# Side-chain swaps in a minibinder against a DUF6455 protein

The target was a DUF6455 domain-containing protein from Paracoccaceae.

Target sequence: MAEDNYLRWGAIFDERMNIRRQVMDALGIDLPKSIDEETREAIRRSIINCLGCKHTRSCIGWLTLADATGGPPDFCPNKEVLEMLKSKSG

Starting binder: GEELVELVIDMVAEVMAQLEGVDPSDLKDKKKFLKKKKKAIREIVDEFLEEMEKQGLSENQVIDELPELIRQVFKLLAKLEKEEEEEN

A model of the two together, with the target as the first chain:
Amino acid sequence: MAEDNYLRWGAIFDERMNIRRQVMDALGIDLPKSIDEETREAIRRSIINCLGCKHTRSCIGWLTLADATGGPPDFCPNKEVLEMLKSKSG
Amino acid sequence: GEELVELVIDMVAEVMAQLEGVDPSDLKDKKKFLKKKKKAIREIVDEFLEEMEKQGLSENQVIDELPELIRQVFKLLAKLEKEEEEEN
């Protein structure tokens, strides 16, 4: 049933990337029109870090409160990455 | 092009390892497996890039679409696995 695993993994991945997108939106992160190597690496790392995150319930709670004025939550494995991407937002 | 294909292969391998519960030897094996499918993966990446260029999407927007590329590779793997099972 390897076919079913691939489809299931894809669905789990997609769900986690939707949460990642929501966090970035809440923080007001707009990616720059031109991407340097540092930004490309940060985007790549943010995908993998979010997938491995063990704080999804806390993250959803943070999104529900809609209080992004203090930046990314302390538990977020992407805290430093998101801060860097935010600083580069136009 | 070809650099994006290698990036997608590396990232899919990492995603699979994360979702299975990782052993470092598993990551190497997953990369080797995906490289055997490189021709099919390249076709997906090339079609995706052509569609992005047709829509006039920026380099930024292509990078932001990496999760969609990864999702499409999982669909490809499921299709290829089904076809292999039917042939055997």

All structures and binding effects described here were predicted by computation, not measured in a laboratory.

## Round 1: Gln18Glu, Leu19Arg, Glu59Asp

The Gln18Glu, Leu19Arg and Glu59Asp variant was predicted to bind far less strongly than the starting binder, which remained the template. Leu19 had lain against target Trp9, Ile12 and Leu51; arginine kept only Trp9 and approached the like-charged Arg8. Glu18 also lost target Leu51, while neither residue at 59 made lasting contact. Charge probably suited this hydrophobic patch poorly.

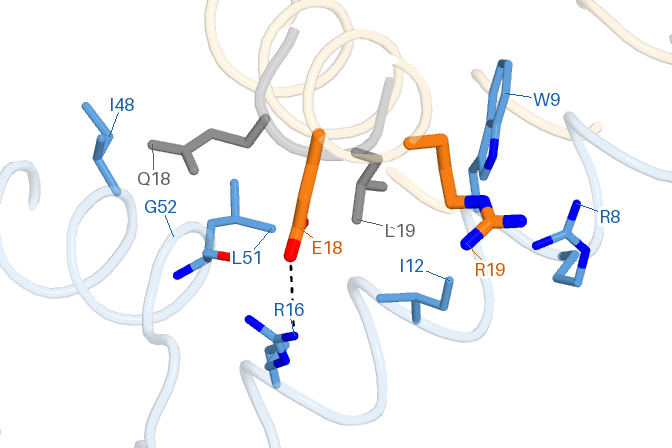
Leu19Arg and Gln18Glu near target Arg8, Trp9, Ile12 and Leu51, with old side chains gray, new ones orange and target residues blue. Throughout, dashed lines are the polar contacts of just the one model drawn; the text counts only contacts that most of the models share.

## Round 2: Val15Ser, Glu20Ala, Glu85Ala

Incorporating Val15Ser, Glu20Ala and Glu85Ala left predicted affinity essentially unaltered, and the template stayed. Serine only grazed target Phe13 and Leu51, which valine had packed against. Ala20 still met target Trp9, suggesting that this contact needed no carboxylate. Position 85 lost only a faint contact with target Met1.

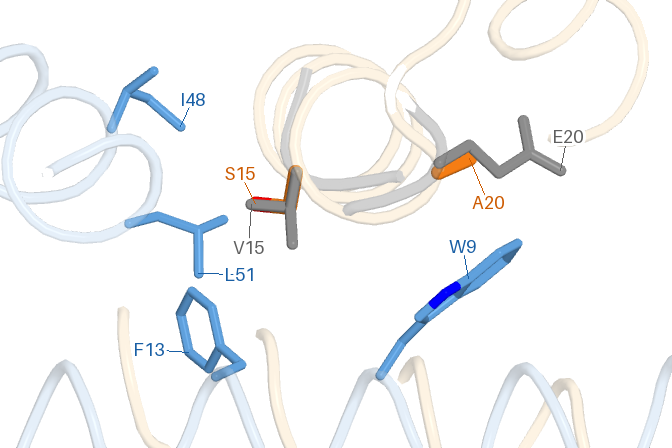
Val15Ser and Glu20Ala beside target Trp9, Phe13, Ile48 and Leu51.

## Round 3: Val15Ala, Glu85Ala

With Val15Ala and Glu85Ala, the modelled grip was no tighter or looser, and neither swap was kept. Ala15 left target Phe13 and merely brushed Leu51, while binder Phe74 again shifted from target Tyr6 to Phe13. Valine's bulk appeared dispensable, perhaps because Phe74 compensated.

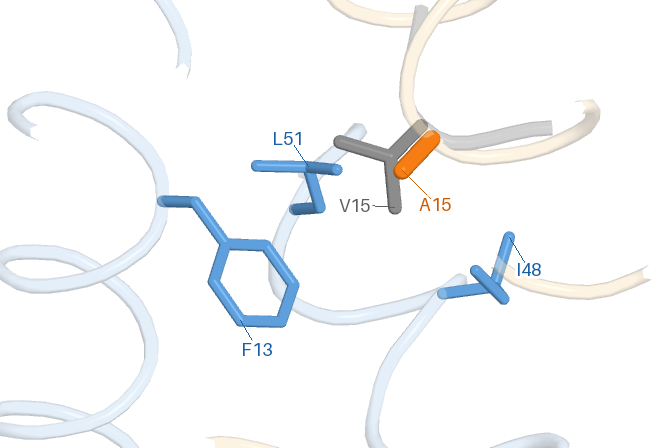
Val15Ala near target Phe13, Ile48 and Leu51.

## Round 4: Phe74Ile, Lys82Met

The Phe74Ile and Lys82Met variant seemed, in the model, to bind less strongly than the template and was discarded. Phe74 had spanned target Tyr6, Trp9 and Gly10, whereas isoleucine reached only Tyr6. Met82 preserved the contact with target Glu3, though without a complementary charge. Glycine leaves room on a helix surface that a broad ring can cover, so losing the ring was a plausible cause.

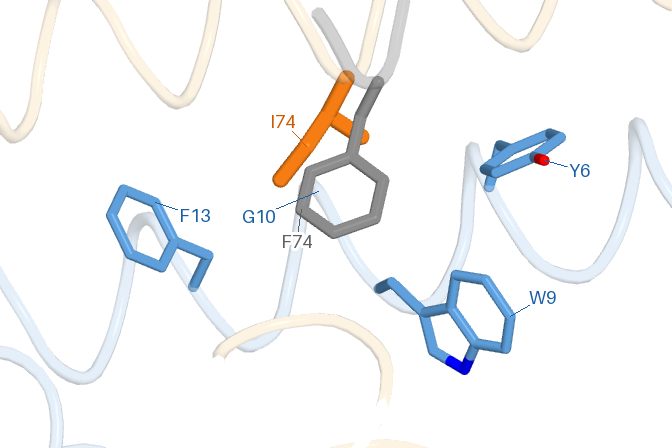
Phe74Ile beside target Tyr6, Trp9, Gly10 and Phe13.

## Round 5: Met16Leu, Phe33Leu

Introducing Met16Leu and Phe33Leu made little difference to computed affinity, so the template stood. Leu16 retained target Trp9 and added Tyr6, while Leu33 largely withdrew from Tyr6. The gain and loss may have cancelled.

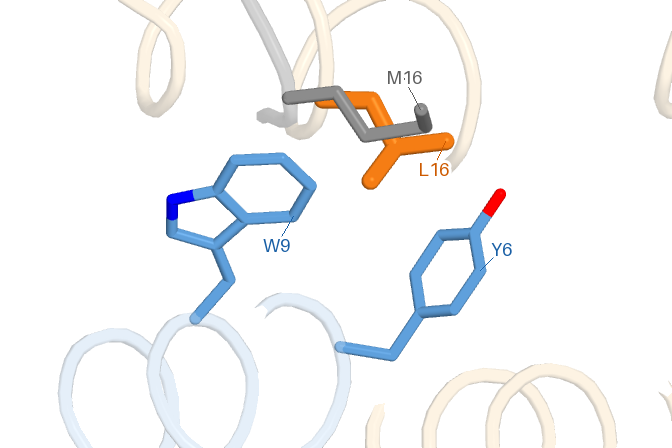
Met16Leu beside target Tyr6 and Trp9.

## Round 6: Gln18Ser, Ile70Phe, Leu77Phe

The predicted grip of the Gln18Ser, Ile70Phe and Leu77Phe variant was much looser, and it was dropped. Ser18 scarcely reached target Leu51. Phe70 and Phe77 kept their predecessors' partners, target Phe13 and Tyr6, but binder Asp64 lost its salt bridge to target Arg21, and binder Leu7 left target Arg44. The larger rings may have disturbed the fit of the helices.

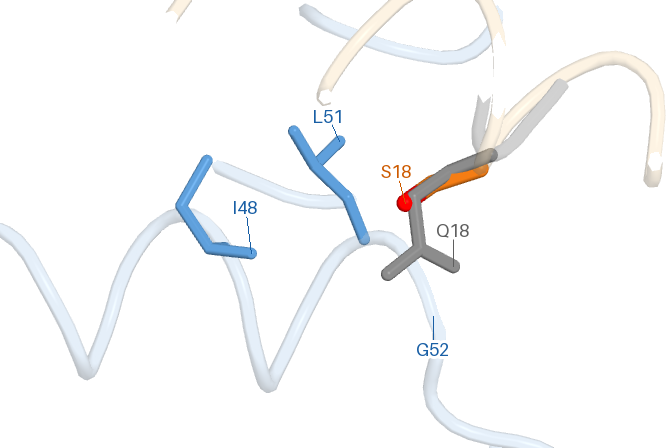
Gln18Ser near target Ile48, Leu51 and Gly52.

## Round 7: Gln18Ile, Ile63Tyr, Glu81Ala

The Gln18Ile, Ile63Tyr and Glu81Ala variant was predicted to bind more strongly and became the template. Each position kept its target partners: Leu51 for Ile18; Ile35, Arg40 and Ile43 for Tyr63; and Ala2, Glu3 and Tyr6 for Ala81. Binder Asn60 gained a backbone hydrogen bond with target Lys33. Isoleucine offered a nonpolar match for leucine, tyrosine a broader surface, and alanine relief from a like charge near Glu3. Any of these could have contributed.

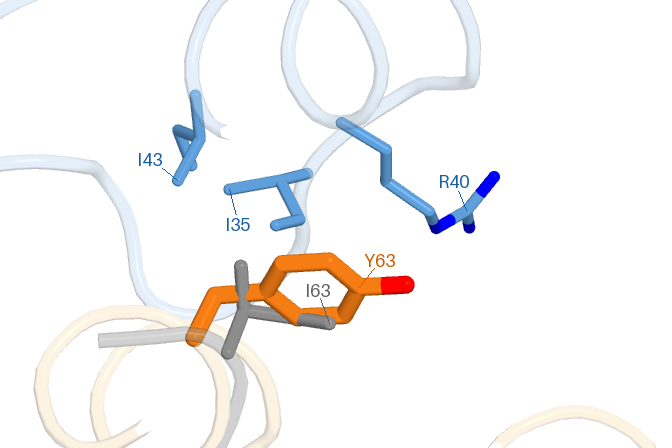
Ile63Tyr against target Ile35, Arg40 and Ile43.

## Round 8: Asp64Leu, Pro67Met, Ala78Leu

Incorporating Asp64Leu, Pro67Met and Ala78Leu sharply reduced predicted affinity, and none was retained. Leu64 exchanged a salt bridge and hydrogen bond with target Arg21 for packing on Ile35. Met67 kept proline's target partners, Phe13, Met17 and Ile47, while Leu78 traded target Leu7 for Tyr6. Binder Asn60 also released target Leu31, suggesting that lost polar anchoring or added bulk had unsettled the contact with that loop.

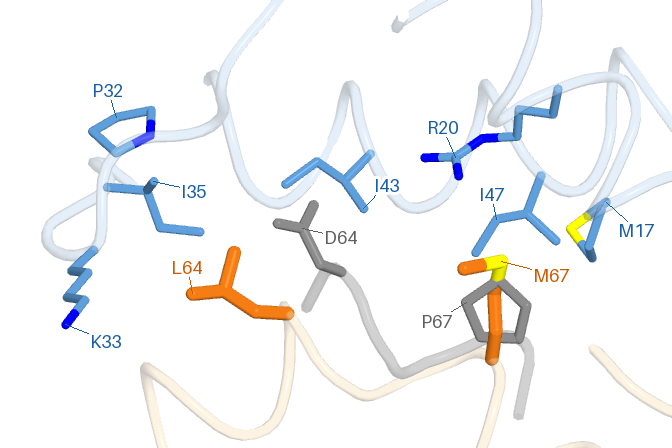
Pro67Met and Asp64Leu near target Met17, Ile35, Ile43 and Ile47.

## Round 9: Ile18Thr, Glu59Tyr

Ile18Thr with Glu59Tyr gave a looser modelled grip, leaving the template in place. Thr18 still met target Leu51, but with less nonpolar surface. Glu59 had packed on target Ile35 and formed a salt bridge with Arg40; tyrosine did neither. Binder Asn60 also lost hydrogen bonds to target Leu31 and Pro32. Either swap could have been responsible.

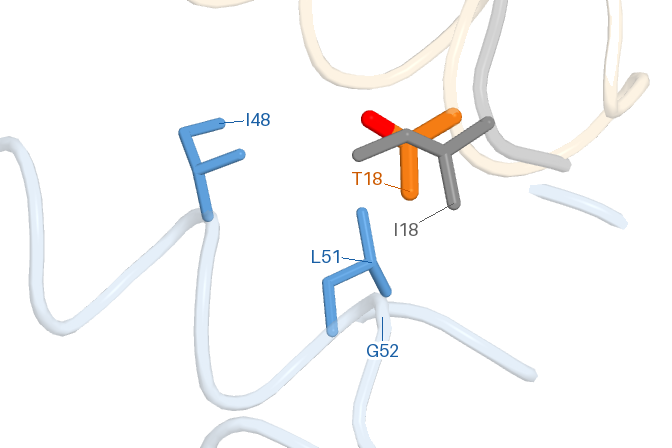
Ile18Thr beside target Ile48, Leu51 and Gly52.

## Round 10: Met11Glu, Glu20Asp, Leu77Val

The Met11Glu, Glu20Asp and Leu77Val variant appeared in the prediction to bind less strongly and was set aside. Glu11 formed a salt bridge with target Arg44 but exchanged Ile47 for Ile48. Asp20 and Val77 kept target Trp9 and Tyr6, respectively. The new ion pair may not have repaid the cost of placing a charge among isoleucines.

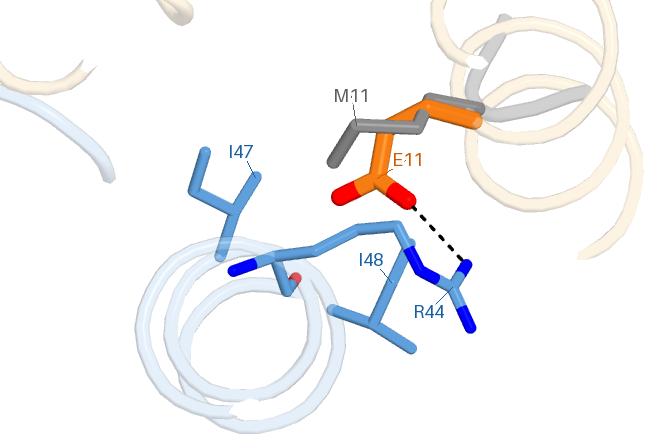
Met11Glu beside target Arg44, Ile47 and Ile48.

## Round 11: Ser58Asp, Leu77Trp

Adding Ser58Asp and Leu77Trp greatly reduced expected affinity, so the template was unchanged. Asp58 made only glancing contact with target Lys33, and Trp77 with Tyr6, where the original residues had packed. Binder Asn60 lost hydrogen bonds to target Pro32 and Lys33, and binder Asp64 its salt bridge to target Arg21. Tryptophan was possibly too large for leucine's place.

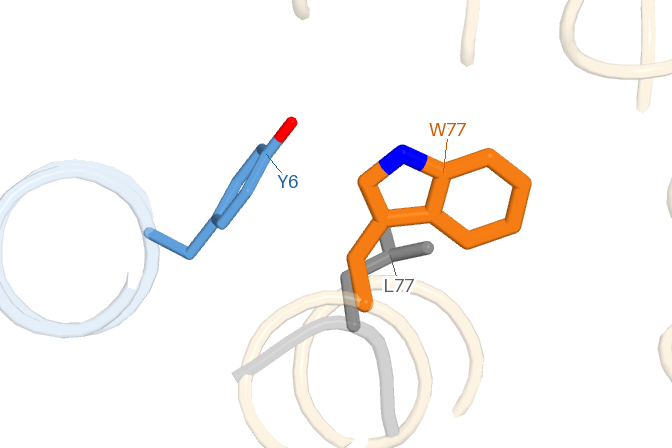
Leu77Trp near target Tyr6.

## Round 12: Asn60Asp, Leu77Lys, Lys82Asp

The computed grip of the Asn60Asp, Leu77Lys and Lys82Asp variant was looser, and it was not pursued. Asn60 had hydrogen-bonded along the target backbone from Leu31 to Lys33. Aspartate, whose side chain cannot donate such bonds, moved to target Ile35 and Arg40, while binder Glu59 lost both. Lys77 stayed on target Tyr6, but Asp82 left target Glu3, perhaps through repulsion.

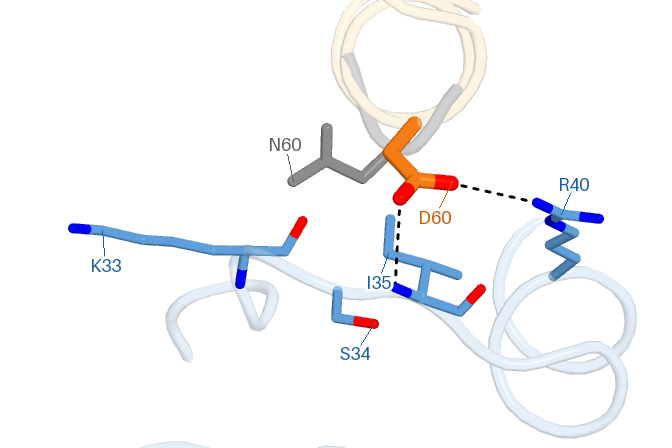
Asn60Asp near target Lys33, Ile35 and Arg40, with the old binder laid onto the new pose.

## Round 13: Ile18Glu, Glu59Leu, Pro67Ser

The Ile18Glu, Glu59Leu and Pro67Ser variant was predicted to bind far less strongly than the template and was discarded. Glu18 set a charge against target Leu51 and Gly52. Leu59 lost the salt bridge to target Arg40 and hardly reached Ile35, and Ser67 gave up target Ile47. Polarity at two hydrophobic sites probably compounded the lost ion pair.

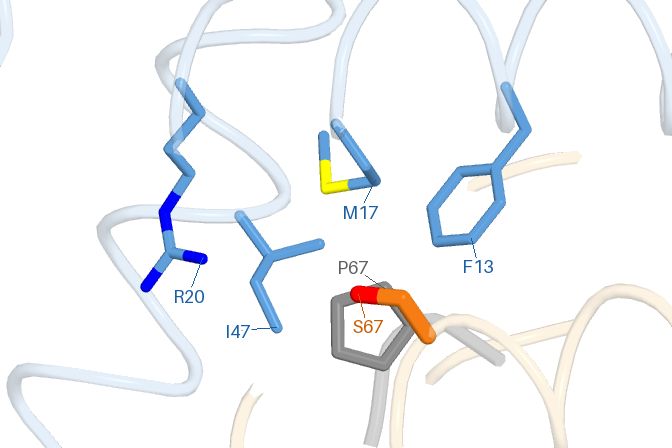
Pro67Ser near target Phe13, Met17 and Ile47.

## Round 14: Val15Ser, Arg71Phe, Glu87Ala

Incorporating Val15Ser, Arg71Phe and Glu87Ala boosted predicted affinity, giving a new template. Phe71 kept arginine's contact with target Asp14 and extended over Gly10, while binder Phe74 gained target Phe13. Ser15 retained target Phe13 but not Leu51, and position 87 stayed clear of the target. Since Val15Ser had earlier appeared in a neutral variant, the ring over glycine was the likeliest contributor, although it was never tested alone.

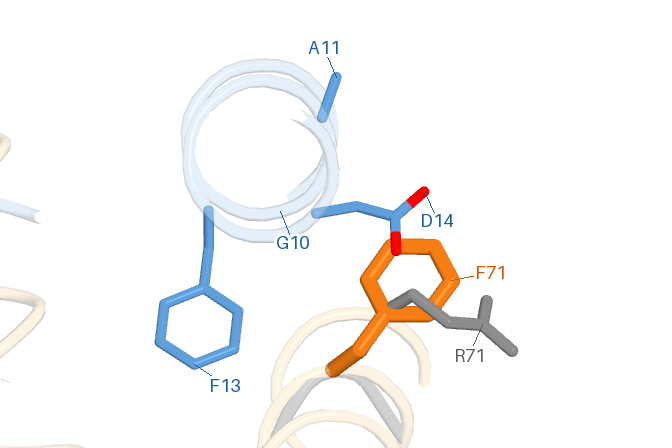
Arg71Phe beside target Gly10, Ala11, Phe13 and Asp14.

## Round 15: Met11Ile, Gln72Lys

The modelled grip of the Met11Ile and Gln72Lys variant was tighter, and it became the template. Ile11 packed against target Arg44 and Ile47 as methionine had, and neither residue at 72 engaged the target. Target Arg40 exchanged its salt bridge with binder Glu59 for one with binder Glu3, and also met binder Leu7. The less flexible isoleucine may have seated the first helix better, but its own contacts did not explain the gain.

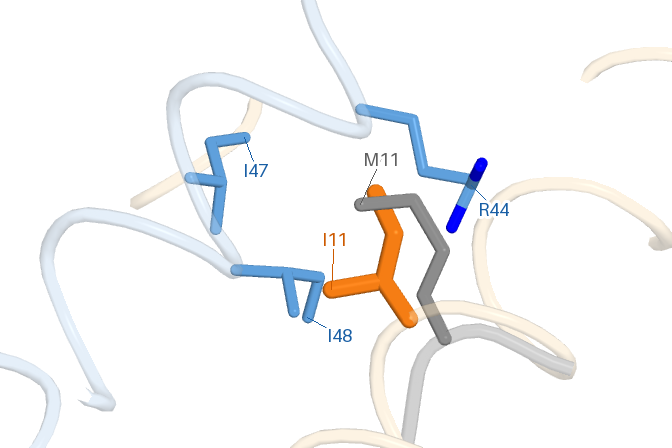
Met11Ile beside target Arg44, Ile47 and Ile48.

## Round 16: Glu59Leu, Tyr63Gly, Phe74Leu

The Glu59Leu, Tyr63Gly and Phe74Leu variant seemed, by prediction, to bind much less strongly and was dropped. Leu59 lost its hold on target Ile35. Gly63 surrendered tyrosine's hydrogen bond to target Arg40 and nearly all its packing, and Leu74 no longer reached target Trp9. Contact was thus stripped from both ends of the third helix, which glycine may also have destabilised.

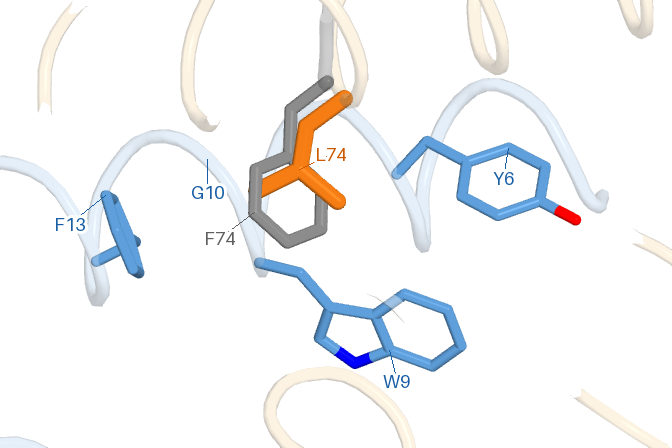
Phe74Leu near target Tyr6, Trp9, Gly10 and Phe13.

## What the predictions favored

The best design came from round 15 and carried Met11Ile, Val15Ser, Gln18Ile, Ile63Tyr, Arg71Phe, Gln72Lys, Glu81Ala and Glu87Ala. It was predicted to bind far better than the starting binder, with a confidently modelled interface.

Final binder: GEELVELVIDIVAESMAILEGVDPSDLKDKKKFLKKKKKAIREIVDEFLEEMEKQGLSENQVYDELPELIFKVFKLLAKLAKEEEEAN

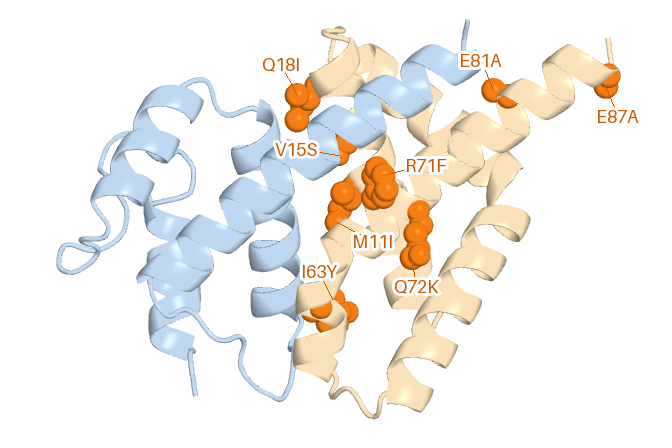
The final complex, with the target pale blue, the binder pale orange and side chains that differ from the start as orange spheres.

Because swaps came in groups, preferences at single positions remained inferences. On the binder's first helix, the predictions favored aliphatic residues at 11, 18 and 19, facing target Ile47, Leu51 and Trp9, while a small residue sufficed at 15. On the third helix, they favored tyrosine at 63 against target Ile35, Arg40 and Ile43, proline at 67 against Met17, and phenylalanines at 71 and 74 over Gly10. Leucine at 77 and alanine at 81 suited target Tyr6, and Glu59 and Asn60 hydrogen-bonded to the target's loop backbone.

The predictions argued against charge at binder positions 11, 18 and 19, removal of the rings at 63 and 74, and replacement of Glu59, Asn60, Asp64, Pro67 or Leu77. Overall, they favored close nonpolar packing along the target's helices, with polar anchors at its loop and arginines.